Side-chain swaps in a minibinder against an unannotated Lentimonas protein

The target is an unannotated protein, or possibly one domain of it, from an unclassified Lentimonas: MSSASTYKTTTAPHRRSTPKPKEFTPTAANIQALREALSLSKAAFAREVGVSPASINNWEKKTGTLNIHPDSLKKLKRLYESKEQ

The starting design is a 92-residue minibinder: DFRAIILSMNFPPKARQVIDTILDLIEEVENFVSGGDENEAPEGADDKPTRDQNINLAQDLKPEVKKVLSDEQADVLTDILDELIDILESNS

Predicted structure:
Amino acid sequence: MSSASTYKTTTAPHRRSTPKPKEFTPTAANIQALREALSLSKAAFAREVGVSPASINNWEKKTGTLNIHPDSLKKLKRLYESKEQ
Amino acid sequence: DFRAIILSMNFPPKARQVIDTILDLIEEVENFVSGGDENEAPEGADDKPTRDQNINLAQDLKPEVKKVLSDEQADVLTDILDELIDILESNS
Repeated sequence: MSSASTYKTTTAPHRRSTPKPKEFTPTAANIQALREALSLSKAAFAREVGVSPASINNWEKKTGTLNIHPDSLKKLKRLYESKEQ
Repeated sequence: DFRAIILSMNFPPKARQVIDTILDLIEEVENFVSGGDENEAPEGADDKPTRDQNINLAQDLKPEVKKVLSDEQADVLTDILDELIDILESNS
């Protein structure tokens, strides 16, 4: 009676996390949506992210994926994940 | 100077976020002037606002101050925003 031969029970940890948390992509639309979901002004959102309000104003006007500093992107992702939960 | 003028004024609570934005912009302009010419940052993060981005924010703030402040207070802040724009344009 041994644990020596476990037949092929799939032991991979299958969570019902089939919706892999959507990776937050820093685009104008995603940033605006996140700020509005948090009900923050540009100044308040900028302080949460650690940037200038001018950067937030500019981010929401740009097209394509923004070139955001990793520290700021980390804070954006943290805010996004907290709102998702 | 600009910050002292703003802090001496009494604002309604609805104006707080606009005032905070203006105070942050004043700090950015001061940093821009004292920081020399990093006007051509190499491939950098979009976190750092350019001169033009600061000018755009200042212009965008003008209608907002008029919405949330009395005419007298809005006139004062509009004059400050115009001065900030002039400073930014003069240091290009």

The target site combines helical residues, including R47, P53, A54, N57, N58, W59 and K61, with loop residues such as S52, K62 and the stretch from L66 to H69. All structures and binding outcomes here are predictions from modelled interfaces, not measurements. Each mutant is made from, and compared with, the best design so far, called the parent sequence.

1. If the binder is edited by Q59->N, it is predicted to bind about as strongly as before. The swap shortens an amide side chain in helix 3. Neither version can be placed reliably on the target, so there are no contacts to compare, and the starting design remains the parent sequence.

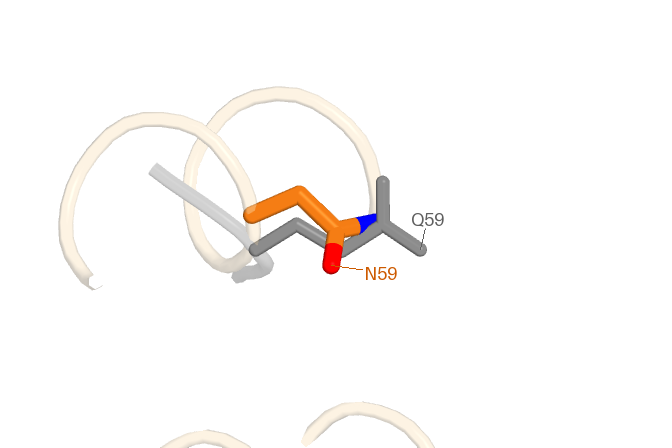
Q59->N, with the old side chain gray and the new one orange; target residues, blue in close-ups, are too distant to appear here. The close-ups each come from a single predicted structure, whose polar contacts are dashed; the discussion ignores those that don't recur across predictions.

2. I'd call Q17->A + Q53->D a predicted winner for binding the target. The binder now takes a definite position, with D53 in helix 3 resting against target N58 and A17 in helix 2 grazing target S41. A short acid may suit this polar, rather basic surface, but the two effects cannot be separated. Both swaps are kept.

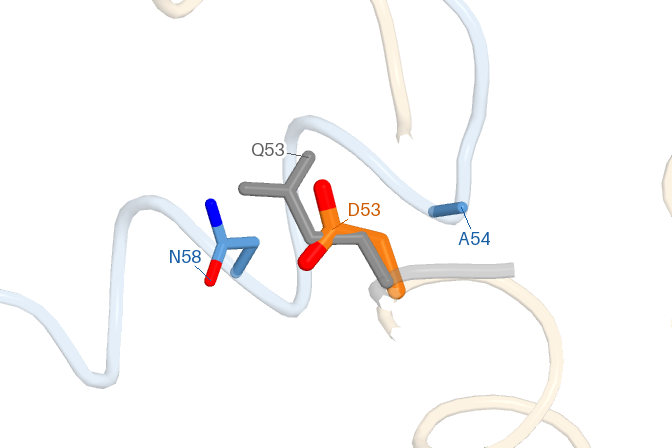
Q53->D beside target A54 and N58.

3. Predicted binding strength for the D46->E mutant seems level with the parent sequence. In this binder loop, either acid forms a salt bridge with target K62 and uses its backbone to hydrogen-bond to target W59 and N67. The longer glutamate gives up packing on target N67 and a side-chain bond to its backbone, at no evident cost. D46 stays.

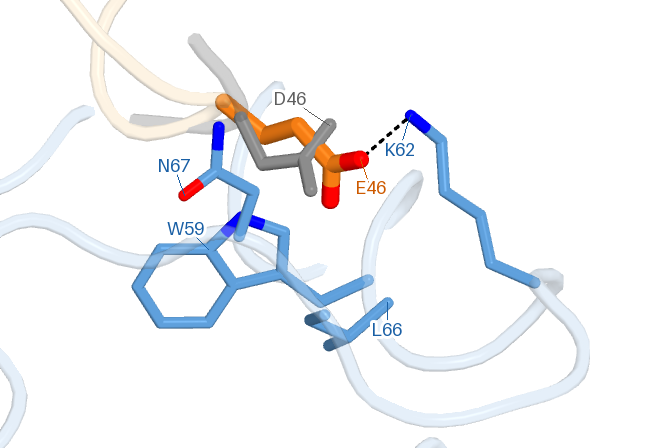
D46->E among target W59, K62, L66 and N67.

4. In comparison to the parent sequence, the binder carrying D53->W shows a large loss of computed affinity. Aspartate sits against target N58, whereas the tryptophan mutant has no dependable placement. The bulky indole probably does not fit where helix 3 meets the target, and the lost charge may also matter. D53 is retained.

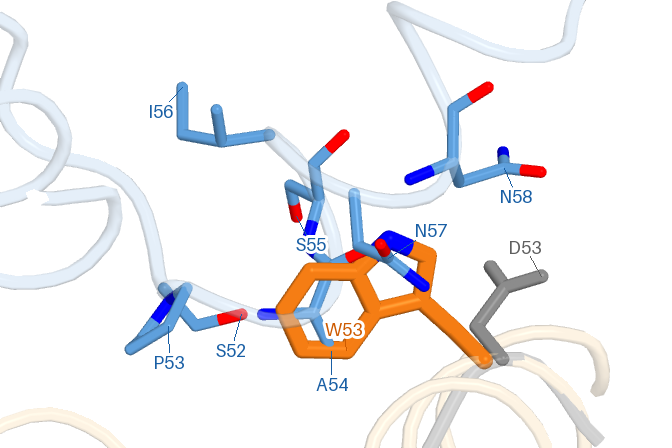
D53->W overlaid on the parent's pose, with target residues S52 through N58.

5. In the event of A45->V, modelled affinity will probably stay put. Alanine in the binder loop only brushes target N67, while valine leans on target H69. This modest addition of nonpolar surface appears too small to matter, and the swap is not adopted.

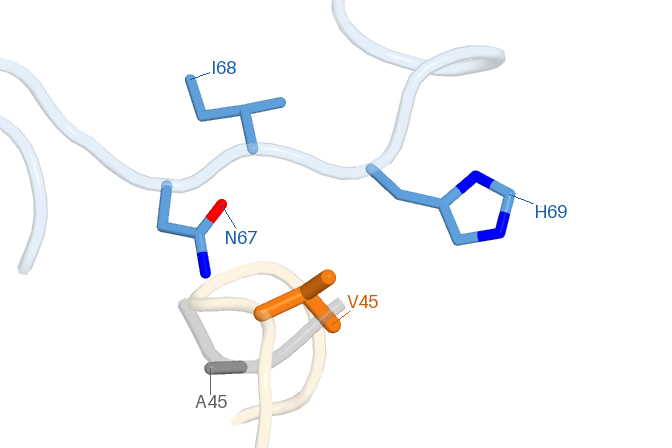
A45->V next to target N67, I68 and H69.

6. Note on E28->D: predicted binding goes up. Glutamate in helix 2 lies against target S52, while the shorter aspartate only skims target S52 and P53. Lighter contact does not itself explain a gain, though the same charge may be easier to accommodate on a shorter side chain. D28 joins the parent sequence.

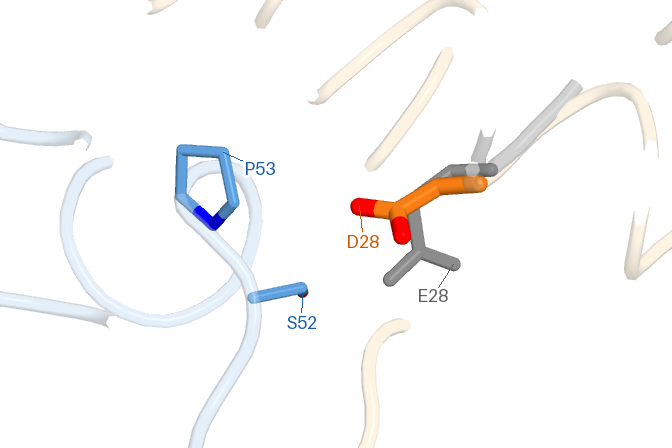
E28->D near target S52 and P53.

7. If the binder is edited by D46->E + L57->M, it is expected to bind less strongly. E46 keeps the salt bridge with target K62 but loses the side-chain bond to the backbone of target N67. In helix 3, methionine covers target P53, A54 and N57, as leucine does. Elsewhere, binder E43 leaves target P70, and binder A45 loses its backbone bond with target N67. Since D46->E alone is neutral in an earlier parent, suspicion falls on methionine or the combination. Neither swap is kept.

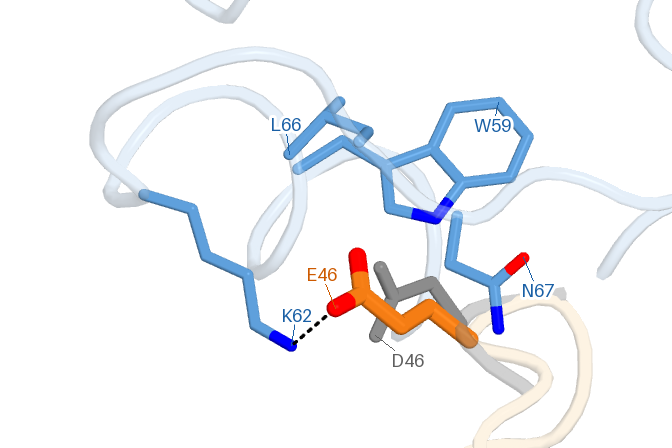
D46->E with target W59, K62, L66 and N67.

8. I'd call D20->N + N54->D a heavy loser for predicted binding. Binder D20 in helix 2 and N54 in helix 3 make only glancing contact with target A43 and A54, respectively, yet the mutant cannot be positioned with confidence. Moving a negative charge between the helices may be unfavorable, but these faint contacts do not identify a cause. Both swaps are dropped.

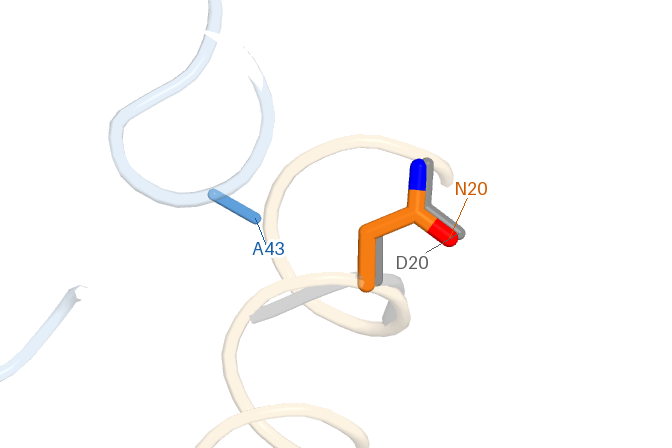
D20->N overlaid on the parent's pose, near target A43.

9. Computed binding strength for the E43->P + D53->A mutant seems far lower than for the parent sequence. In the parent, loop residue E43 meets target P70 and D53 meets target N58; the mutant has no reliable arrangement on the target. Proline restricts the backbone and alanine removes a carboxylate, so either could be responsible. The parent sequence stands.

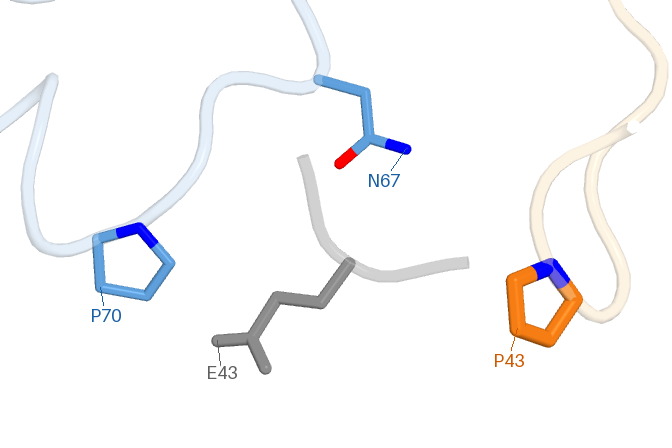
E43->P overlaid on the parent's pose, with target N67 and P70.

10. In comparison to the parent sequence, the binder carrying A45->Y shows a gain in predicted affinity. Alanine offers a backbone hydrogen bond to target N67, whereas tyrosine lies across target N67, I68, H69 and P70. The ring's broad reach, which valine lacks, plausibly outweighs losing that bond and the packing of binder E43 on target P70 and binder P49 on target A54. Y45 is carried forward.

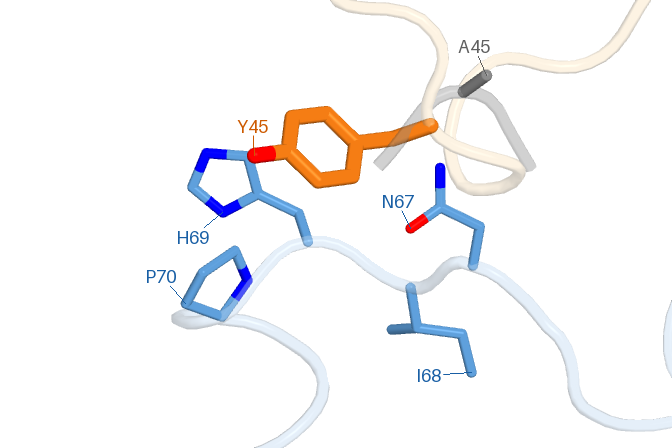
A45->Y alongside target N67, I68, H69 and P70.

11. In the event of D28->L, affinity is expected to decrease sharply. Aspartate lightly touches target S52 and P53, and leucine just reaches S52. So small a contact change hardly explains the result. Perhaps this peripheral position prefers a well-hydrated acid to a hydrophobic group with little to pack against. D28 remains.

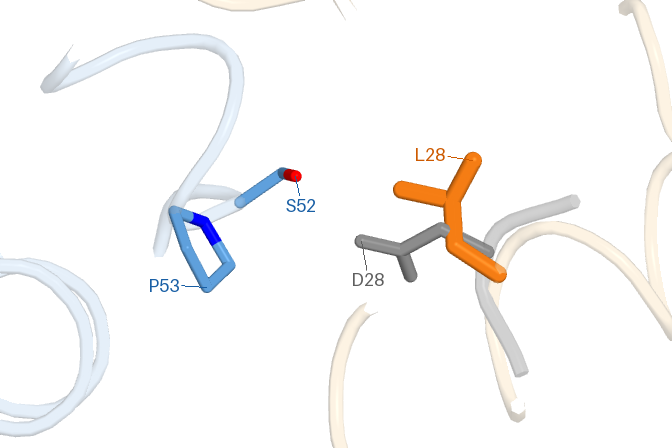
D28->L facing target S52 and P53.

12. Note on D47->E + D53->A: modelled binding goes down steeply. In the binder loop, E47 preserves aspartate's hydrogen bonds to target S55, H69 and S72, and adds packing on target W59 and I68. Binder A53 loses target N58 and merely grazes target A54. Alanine here also features in mutant 9, suggesting that D53 matters, although the longer acid could be crowding its site. Both swaps are discarded.

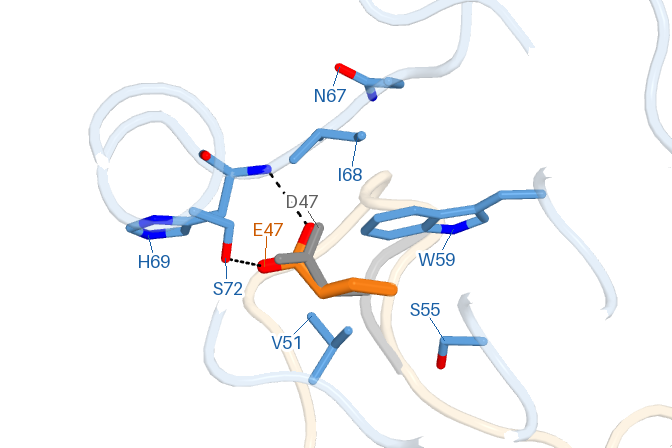
D47->E among target V51, S55, W59, I68, H69 and S72.

13. If the binder is edited by A17->Q + L57->Q, it is predicted to bind much less strongly. Restored Q17 presses more closely on target S41, while Q57 keeps target A54 and N57 but loses P53. Binder D28 gains a hydrogen bond to target S52, and binder P49 settles against target S52 and A54, without rescuing the mutant. Losing leucine's nonpolar cover over the target proline is a plausible cause, but Q17 may contribute. Neither swap is adopted.

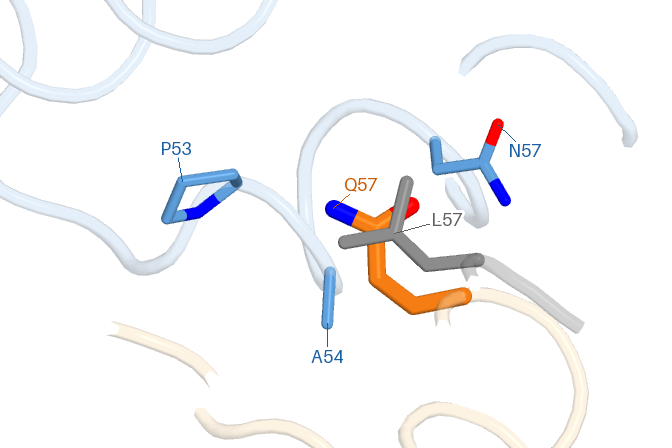
L57->Q opposite target P53, A54 and N57.

14. I'd call D1->S a winner for computed binding. Neither residue at the binder's N-terminus makes a lasting contact with the target, so the contacts leave this gain unexplained. S1 enters the parent sequence.

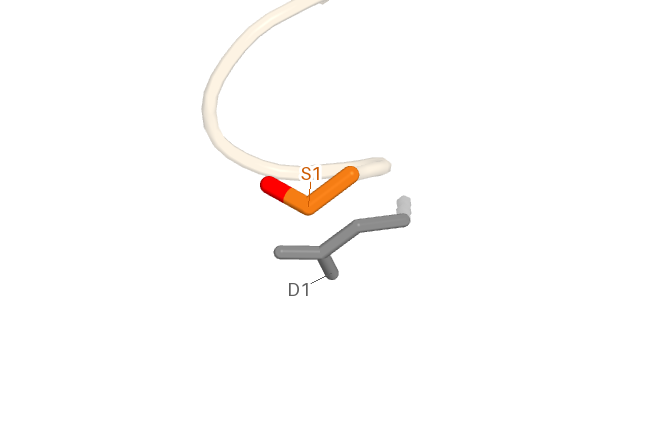
D1->S, with no target residue near enough to be drawn.

15. Predicted binding strength for the D53->N + L57->M mutant seems lower than for the parent sequence. N53 still rests on target N58 and adds a hydrogen bond to it, while M57 retains leucine's contacts with target P53, A54 and N57. The cost may lie in the lost charge or in methionine's greater flexibility; the contacts cannot settle which. D53 and L57 stay.

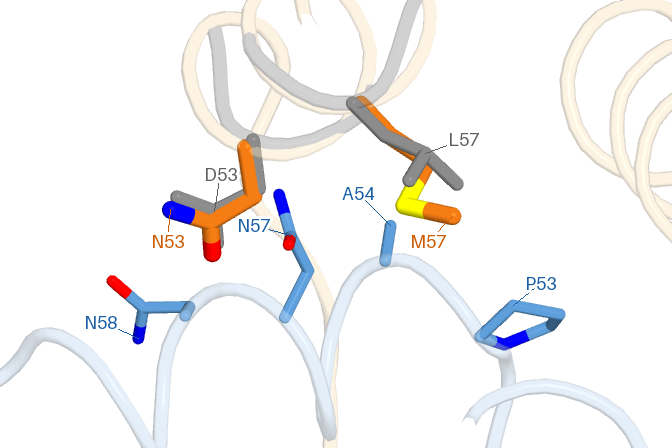
D53->N + L57->M with target P53, A54, N57 and N58.

16. In comparison to the parent sequence, the binder carrying Y45->S + D47->E shows a large loss of modelled affinity. Serine hydrogen-bonds to target N67 but surrenders tyrosine's packing from target N67 through P70. E47 retains its hydrogen bonds but no longer packs against target I68 and H69. Reduced coverage of this stretch is a likely explanation, with both swaps implicated. Neither is kept.

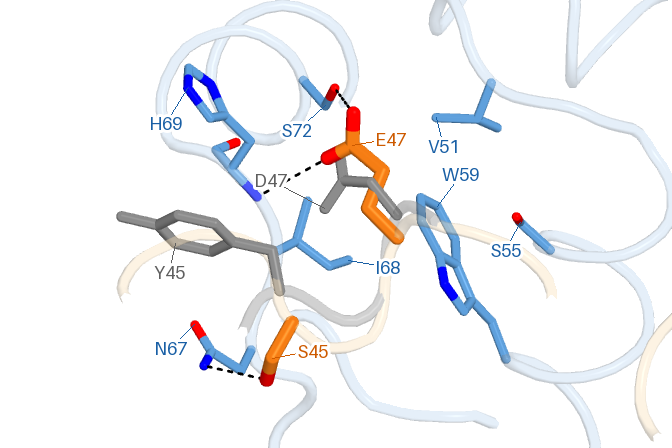
Y45->S + D47->E with target V51, S55, W59, N67, I68, H69 and S72.

17. In the event of N54->H, computed affinity will probably increase. Asparagine in helix 3 scarcely reaches target A54, whereas histidine packs against it. The flat imidazole ring presumably gives the alanine's methyl group a better surface to rest on. H54 is kept.

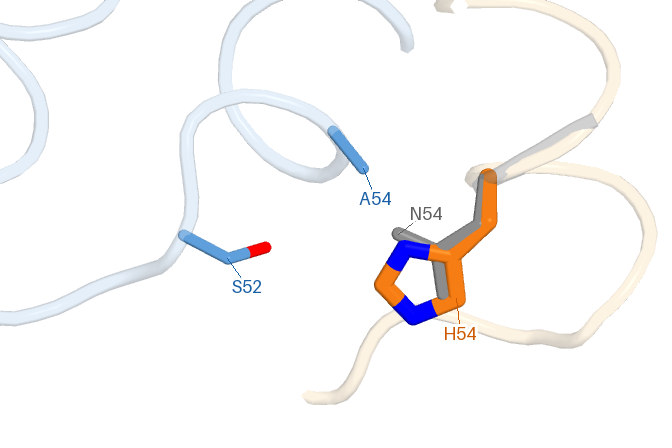
N54->H beside target S52 and A54.

18. Note on D24->E: predicted binding stays put. From helix 2, either acid forms a salt bridge with target R47 and lies against target P53. The long arginine can probably adjust to both lengths. D24 is retained.

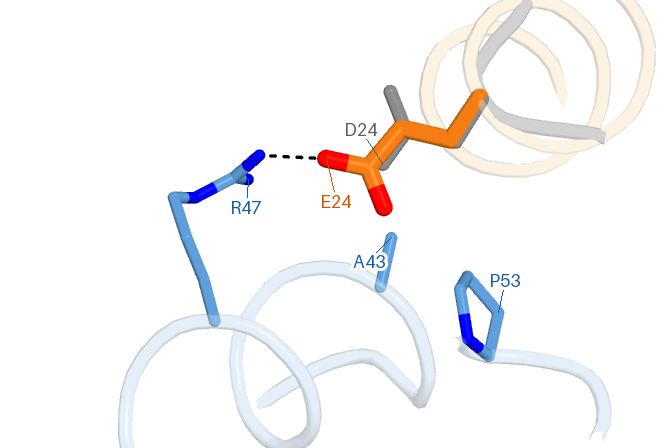
D24->E near target A43, R47 and P53.

The best design overall is mutant 17, which carries D1->S + Q17->A + E28->D + A45->Y + Q53->D + N54->H. It has a confidently modelled interface and is predicted to bind far better than the starting design.

Its sequence is: SFRAIILSMNFPPKARAVIDTILDLIEDVENFVSGGDENEAPEGYDDKPTRDDHINLAQDLKPEVKKVLSDEQADVLTDILDELIDILESNS

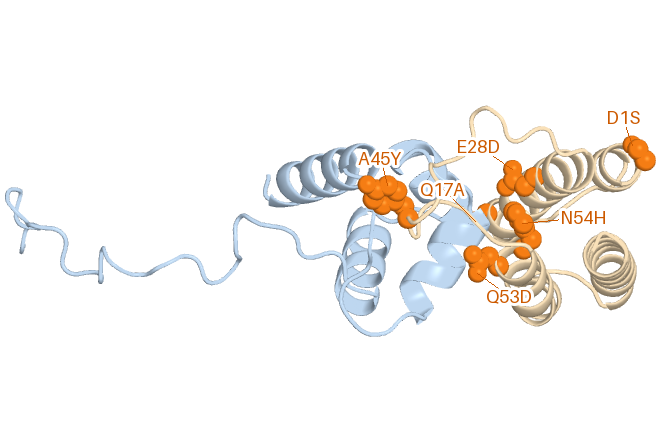
The whole final complex, with the target pale blue, the binder pale orange and the side chains that differ from the start as orange spheres.

Against this target, the predictions favor a binder loop that combines aromatic packing with short acids. Y45 spreads across target N67 to P70, supported by binder P42 on target H69 and a backbone bond from binder G44 to target N67. D46 pairs with target K62 and bonds to target W59 and N67. D47 nestles against target V51, W59 and I68 while hydrogen-bonding to target S55, H69 and S72.

On the binder helices, the favored residues are a short acid at 53 against target N58, histidine at 54 against target A54, and nonpolar leucine at 57 over target P53, A54 and N57. Binder D24 and the untested D60 pair with target R47 and K61, respectively. Aspartate is preferred at the peripheral position 28, and serine at position 1 helps for no visible reason.

As a single swap, glutamate is tolerated at binder position 24 or 46 but brings no predicted gain. The predictions disfavor tryptophan at 53 and leucine at 28. Paired swaps argue, less conclusively, against removing the charge at 53, lengthening D47, shrinking Y45 to serine, replacing L57 with methionine or glutamine, or moving an acid from position 20 to 54.